# Reading side-chain swaps in a minibinder against a bacterial protein

The target is the probable Fe(2+)-trafficking protein of Koribacter versatilis: MAHMVKCVKLGREAEGLEEPPFDSELGQKIYNNVSAEAWRGWTEHQKMLLNEYRLQPWKKEHQEFLVQQMEAYFFGEGSEAPKEFVPPSH

The starting minibinder has 69 residues: PSPRERRRRARLQTRLARTIMALYAVNKALDRPGGPSGRERRRLRRREARLEAAAKALLRAIDAIDAMD

This is the structural model for those sequences.
């Protein structure tokens, strides 16, 4: 049975995710407030960020950047790259 | 890309997003004050290695779909 949420990104009620995307307070917040449609939008945005910034998602600093971008995407007033982001060495 | 390929790409992207969050959680645990024990640290590092391999494989798979014209 579909889980319905009042999607903060879309500004309307929509079908939610089947389960929290991950085990954390942020994962539960997304589950409660973000639709499947908005989640798919984030996954496209995430790939754009990986390409644009040449990110290696197994690197700790890049994970922190992506988490910050995800939080801003759903719950912030917009997404922007942190000024302290340092690209990894080759 | 076909509708089937677009759906597969979307599933891979969701798996990648979940894998990144799992890596983030592992790295937060490794960096916690006091740090993990030797046994726990080894377990977390093995998990980190598996998740890194998964993230690389997922990214390669997504890129392969995107390279099809």
């Amino acid at each position: 049975m579909a889980h319905m949420v009042k999607c903060v990104k879309l500004g309307r009620e929509a079908e939610g995710l089947e389960e929290p995307p991950f085990d954390s307070e942020l994962g539960q917040k997304i589950y409660n407030n973000v639709s499947a449609e908005a989640w798919r939008g984030w996954t496209e945005h995430q790939k754009m960020l990986l390409n644009e910034y040449r990110l290696q998602p197994w690197k700790k600093e890049h994970q922190e950047f992506l988490v910050q971008q995800m939080e801003a995407y759903f719950f912030g007033e917009g997404s922007e790259a942190p000024k302290e982001f340092v690209p990894p060495s080759h | 890309p076909s509708p089937r390929e677009r759906r597969r790409r979307a599933r891979l992207q969701t798996r990648l997003a979940r894998t990144i969050m799992a890596l983030y959680a592992v790295n937060k645990a490794l960096d916690r004050p006091g740090g993990p024990s030797g046994r726990e640290r080894r377990r977390l590092r093995r998990r980190e290695a598996r998740l890194e391999a998964a993230a690389k494989a997922l990214l390669r798979a997504i890129d392969a779909i995107d390279a099809m014209d």

The binder's first helix lies across a site lined by the target's hydrophobic F22, W39, P57, L66, V67 and M70, with polar residues around them. Its second helix meets target K47 and W58. All structures and binding effects here are a model's presumably reasonable guesses, not measurements.

Each candidate swaps binder residues and is compared with the baseline, the best design so far.

## A17->V

What happens if the alanine against target W39 grows into a valine?

Prediction: The swap is tolerated, and the baseline stays. Valine touches W39 just as alanine does, suggesting room for a little more bulk but no reward for it.

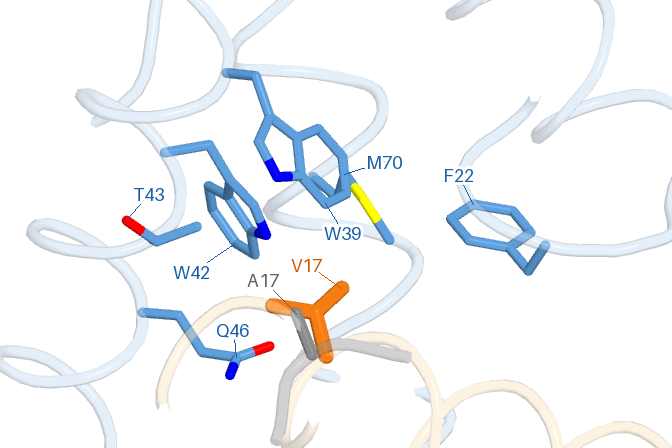
A17->V near target W39 and W42, with the old side chain gray, the new one orange and target residues blue. Here and below, any dashes link polar atoms that lie close in one sampled model; the discussion ignores those that don't recur across predictions.

## M21->F, Y24->R, D31->E

How does the binder fare with a ring at 21, a positive charge at 24 and a longer acid at 31?

Prediction: Computed binding holds about level, so the baseline stands. F21 keeps target F22 and V67 while exchanging M70 for S24 and L26. R24 trades packing against target Q63 for a salt bridge with E64, and E31 preserves the bridge to target K60.

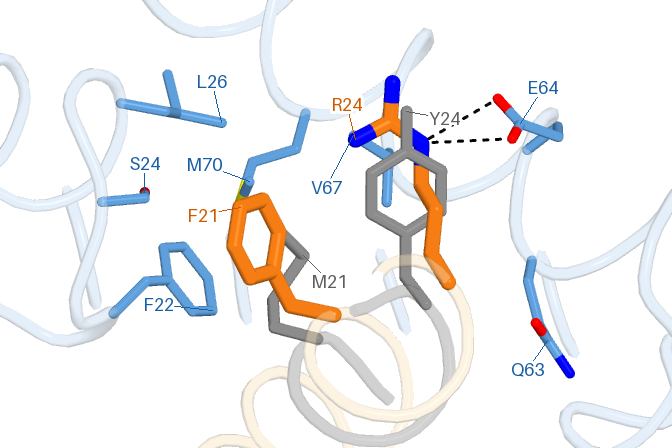
M21->F and Y24->R among target F22, E64, V67 and M70.

## Y24->R, D31->E, P33->K

What if the same arginine and glutamate come with a loop lysine?

Prediction: The set is computed to be slightly unfavorable and is dropped. R24 pairs with target E64 but loses the backbone hydrogen bond to Q63. E31 holds target K60, and K33 finds no steady partner. The cost may lie nearby, where binder I20 and M21 lose packing against target L66, V67 and M70.

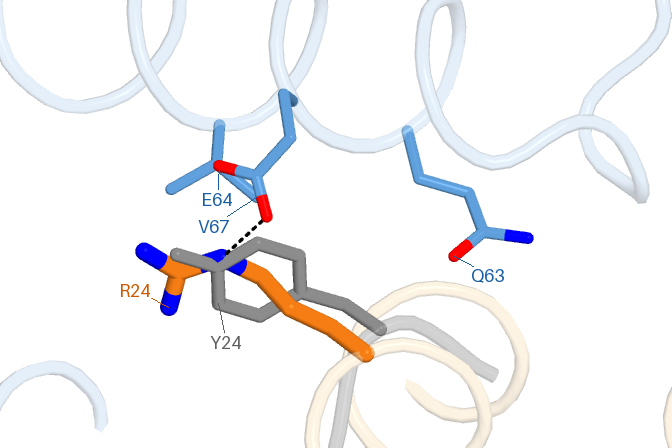
Y24->R beside target Q63, E64 and V67.

## Y24->N

Can a small amide stand in for the tyrosine?

Prediction: Computed binding goes down, and tyrosine stays. Asparagine retains the contacts with target Q63 but no longer reaches E64 or V67. It is probably too short and polar to cover that surface.

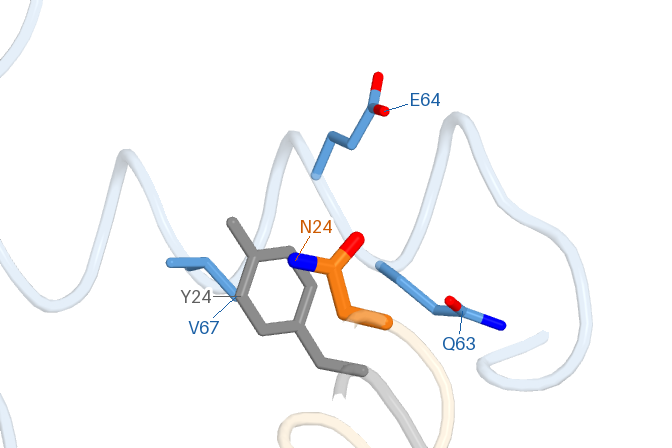
Y24->N facing target Q63, E64 and V67.

## Y24->R

What does arginine do on its own?

Prediction: It is expected to impair binding and is set aside. The salt bridge to target E64 forms, but the tyrosine's contacts with Q63 vanish, and binder I20 and M21 again lose hydrophobic packing. The charge pair apparently cannot repay those losses.

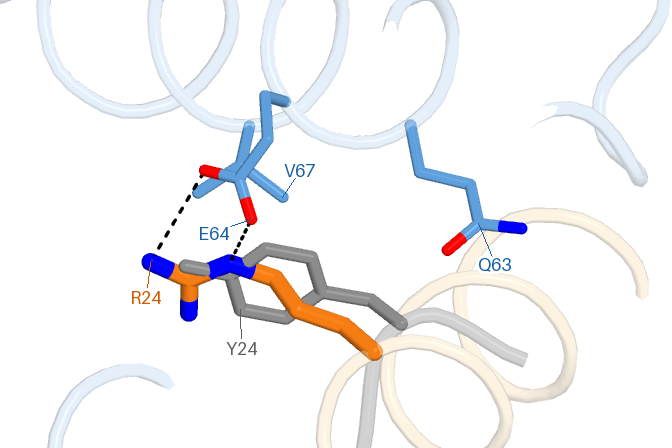
Y24->R with target Q63, E64 and V67.

## R9->H, D63->Q

What follows from replacing two charged residues with largely neutral ones?

Prediction: The pair is predicted to be tolerated, leaving the baseline in place. Binder R9's salt bridge to target E44 and binder D63's to target K47 both go. H9 rests against K47, while Q63 has no lasting contact. Neither bridge seems essential here.

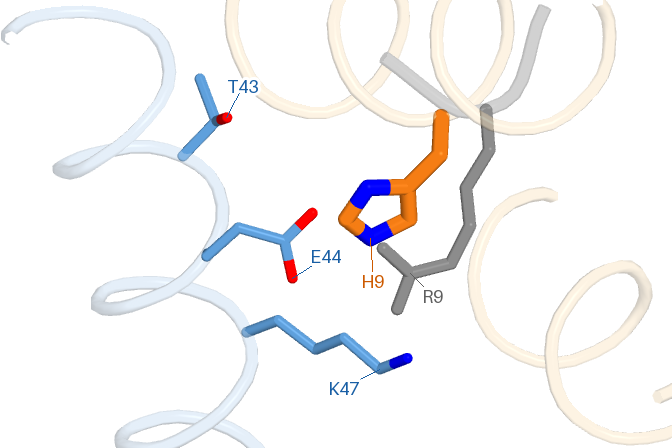
R9->H near target T43, E44 and K47.

## N27->Q, I62->E

How do a longer amide at 27 and an acid at 62 play out?

Prediction: They slightly destabilize the modelled complex and are not kept. Q27 still leans on target K60 but lacks the hydrogen bond to Q63, and binder D31 loses its bridge to K60. E62 replaces packing against target K47 with a salt bridge, which apparently does not compensate.

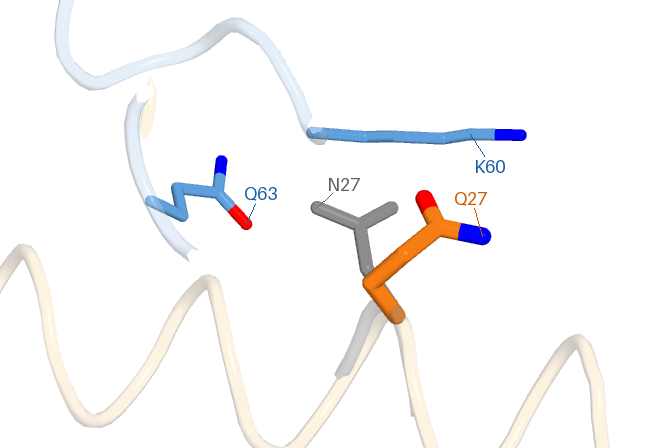
N27->Q beside target K60 and Q63.

## R9->E, R18->W, D66->K

What about two charge reversals and a tryptophan?

Prediction: The combination is computed to be unfavorable, so the baseline holds. Position 9 switches its salt bridge from target E44 to K47, and K66 hydrogen-bonds to target N51. W18 gives up the bridge to target E19 and spreads over L17, P21 and W39. Binder A17 loses W39, perhaps displaced by the large ring.

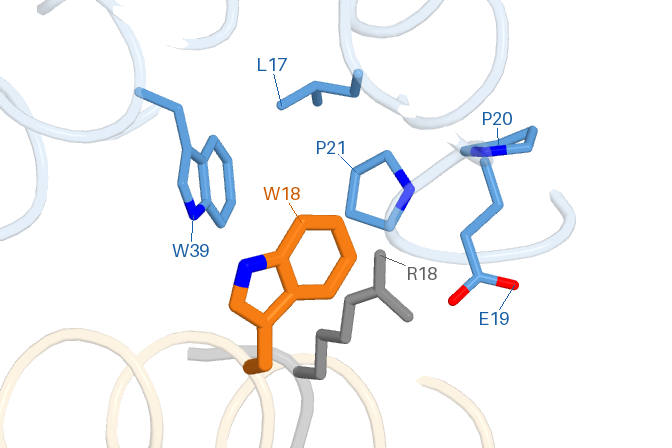
R18->W among target L17, E19, P21 and W39.

## Y24->L, D31->E, I62->Y

Does leucine at 24, alongside swaps at 31 and 62, change the picture?

Prediction: Computed binding hardly moves, and the baseline remains. L24 covers target Q63 and V67, though not E64, while E31 and Y62 keep target K60 and K47 respectively. Set against asparagine, this hints that reaching V67 matters more than having a ring.

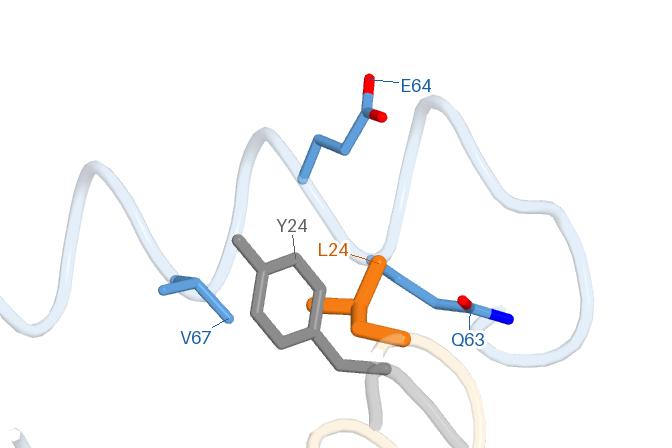
Y24->L next to target Q63, E64 and V67.

## A17->L, I20->H, M21->V

How does the middle of the first helix respond to three swaps at once?

Prediction: They are predicted to be severely damaging and are discarded. The original residues contact target W39, P57, L66, F22, V67 and M70, whereas this candidate cannot be placed reliably. A disrupted hydrophobic fit is plausible, but no single swap can be blamed.

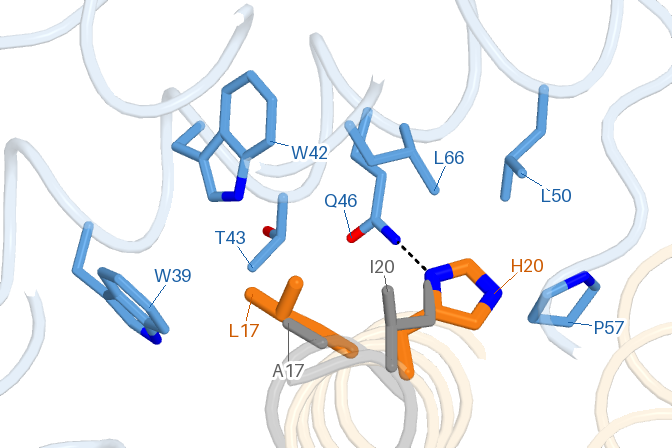
I20->H and A17->L with target W39, P57 and L66.

## I20->L

Does it matter where the side chain at 20 branches?

Prediction: Leucine is predicted to destabilize the complex, so isoleucine stays. L20 keeps target P57 but misses L66. Since the two isomers are similarly hydrophobic, shape is the likely cause.

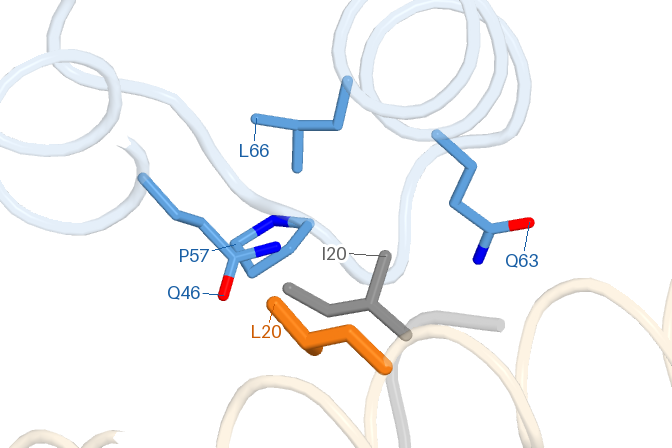
I20->L near target P57, Q63 and L66.

## L16->Y, R18->F, E52->M

What do two aromatic rings and a methionine bring?

Prediction: Computed binding goes down sharply, and the baseline stands. Y16 packs against target L50 and P57, where leucine only grazes Q46 and L50. F18 exchanges the bridge to target E19 for contact with W39, and M52 stays on target W58. Binder A17, L23 and N27 lose contacts, suggesting crowding, though this hardly explains so large a drop.

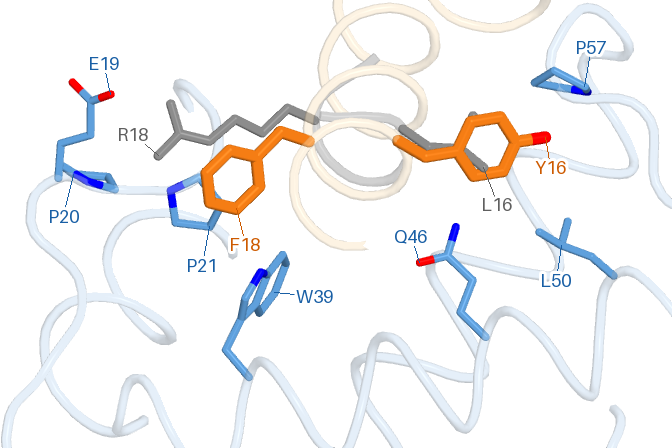
R18->F and L16->Y among target E19, P21, W39, L50 and P57.

## Q13->L

What happens when a hydrogen-bonding glutamine becomes leucine?

Prediction: The swap is predicted to be advantageous and enters the baseline. Glutamine bonds to the backbone of target T43, whereas leucine lies against E44 and K47. Those charged residues have hydrocarbon stems, which probably suit a nonpolar neighbor. Binder L59 also gains target P57.

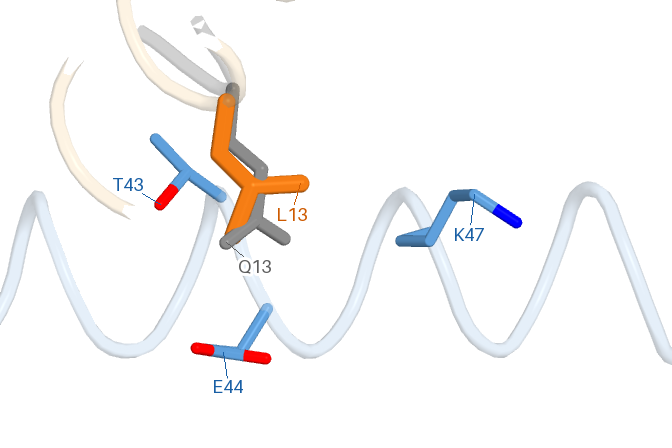
Q13->L beside target T43, E44 and K47.

## L23->S, Y24->R

With L13 in place, how does arginine at 24 fare next to a serine?

Prediction: Computed binding goes up slightly, and both swaps carry forward. S23 trades packing against target W58 for a hydrogen bond to Q63. R24 bridges to target E64 while still covering Q63 and V67. Earlier arginine candidates lose that Q63 packing, so the surrounding residues may decide its value.

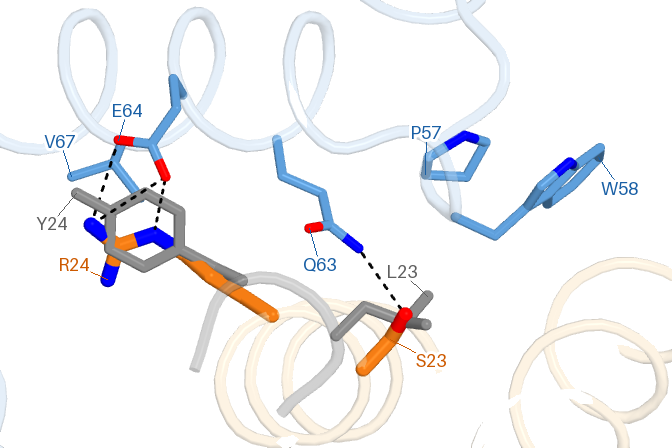
Y24->R and L23->S with target W58, Q63, E64 and V67.

## G34->E

Does an acid in the binder's loop make a difference?

Prediction: The swap is computed to be neutral and is not adopted. Neither glycine nor glutamate touches the target steadily, which probably explains the indifference.

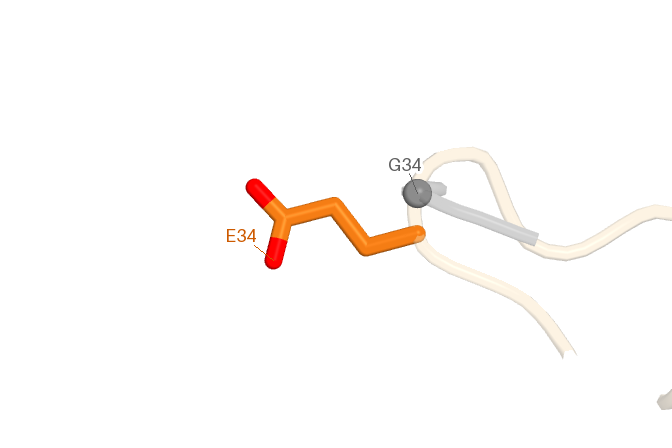
G34->E, with no target residue close enough to draw.

## T14->D, N27->H, A55->I

What comes of three swaps spread over both helices?

Prediction: Together they are predicted to improve binding slightly, making a new baseline. D14 hydrogen-bonds to target W39, which threonine only brushes in the preceding baseline. H27 keeps target K60 and Q63 but drops a bond to the W58 backbone. I55 extends alanine's contact with target W58 to P57. The credit cannot be divided among them.

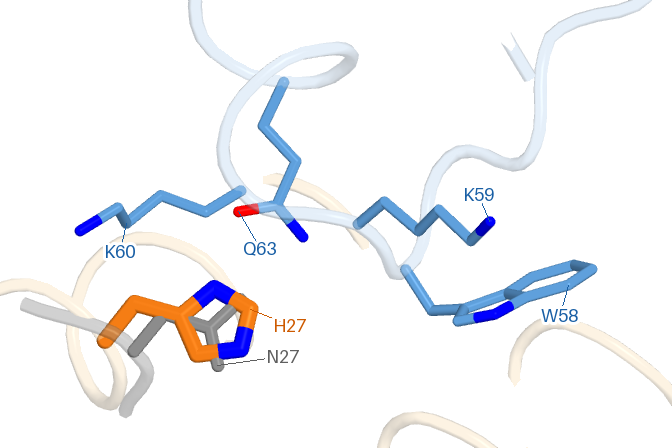
N27->H near target W58, K60 and Q63.

## I62->D

Does target K47 prefer an acid to a hydrophobic neighbor?

Prediction: Computed binding is essentially unchanged, so isoleucine stays. D62 replaces packing with a salt bridge to K47, while binder R9 loses its bridge to target E44 and sits near K47's like charge. These effects may cancel.

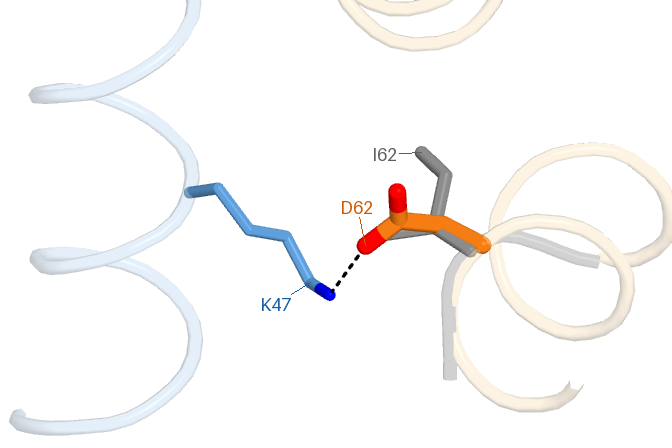
I62->D beside target K47.

## The resulting design

The best design carries Q13->L, T14->D, L23->S, Y24->R, N27->H and A55->I. It is predicted to bind far better than the start, with a confidently modelled interface.

Its sequence is: PSPRERRRRARLLDRLARTIMASRAVHKALDRPGGPSGRERRRLRRREARLEAAIKALLRAIDAIDAMD

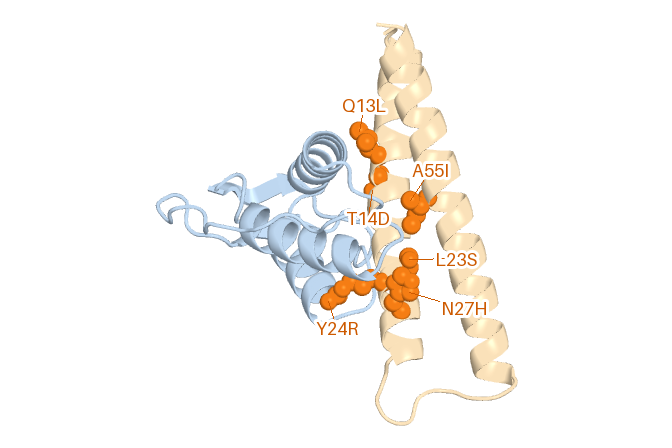
The whole final complex, with the target pale blue, the binder pale orange and side chains that differ from the start as orange spheres.

## What does this target want from a binder?

The predictions favor a closely fitted hydrophobic center: a small residue at binder 17 against target W39, isoleucine at 20 against P57 and L66, and a sizeable nonpolar residue at 21 against F22 and V67. Leucine at 13, along target T43, E44 and K47, is the only swap predicted to help in isolation.

Around that center, they favor a side chain at 24 long enough to cover target V67, with arginine suitable only in some surroundings. Grouped swaps lend weaker support to hydrogen bonds from 23 and 27 to target Q63 and from 14 to W39, and to isoleucine at 55 over P57 and W58.

The predictions argue against shortening 24 to asparagine, rebranching 20 or remodelling 17, 20 and 21 together, and both candidates with a ring at 18 fare poorly. New acids facing target K47 and new charges in the binder's loop bring no computed gain.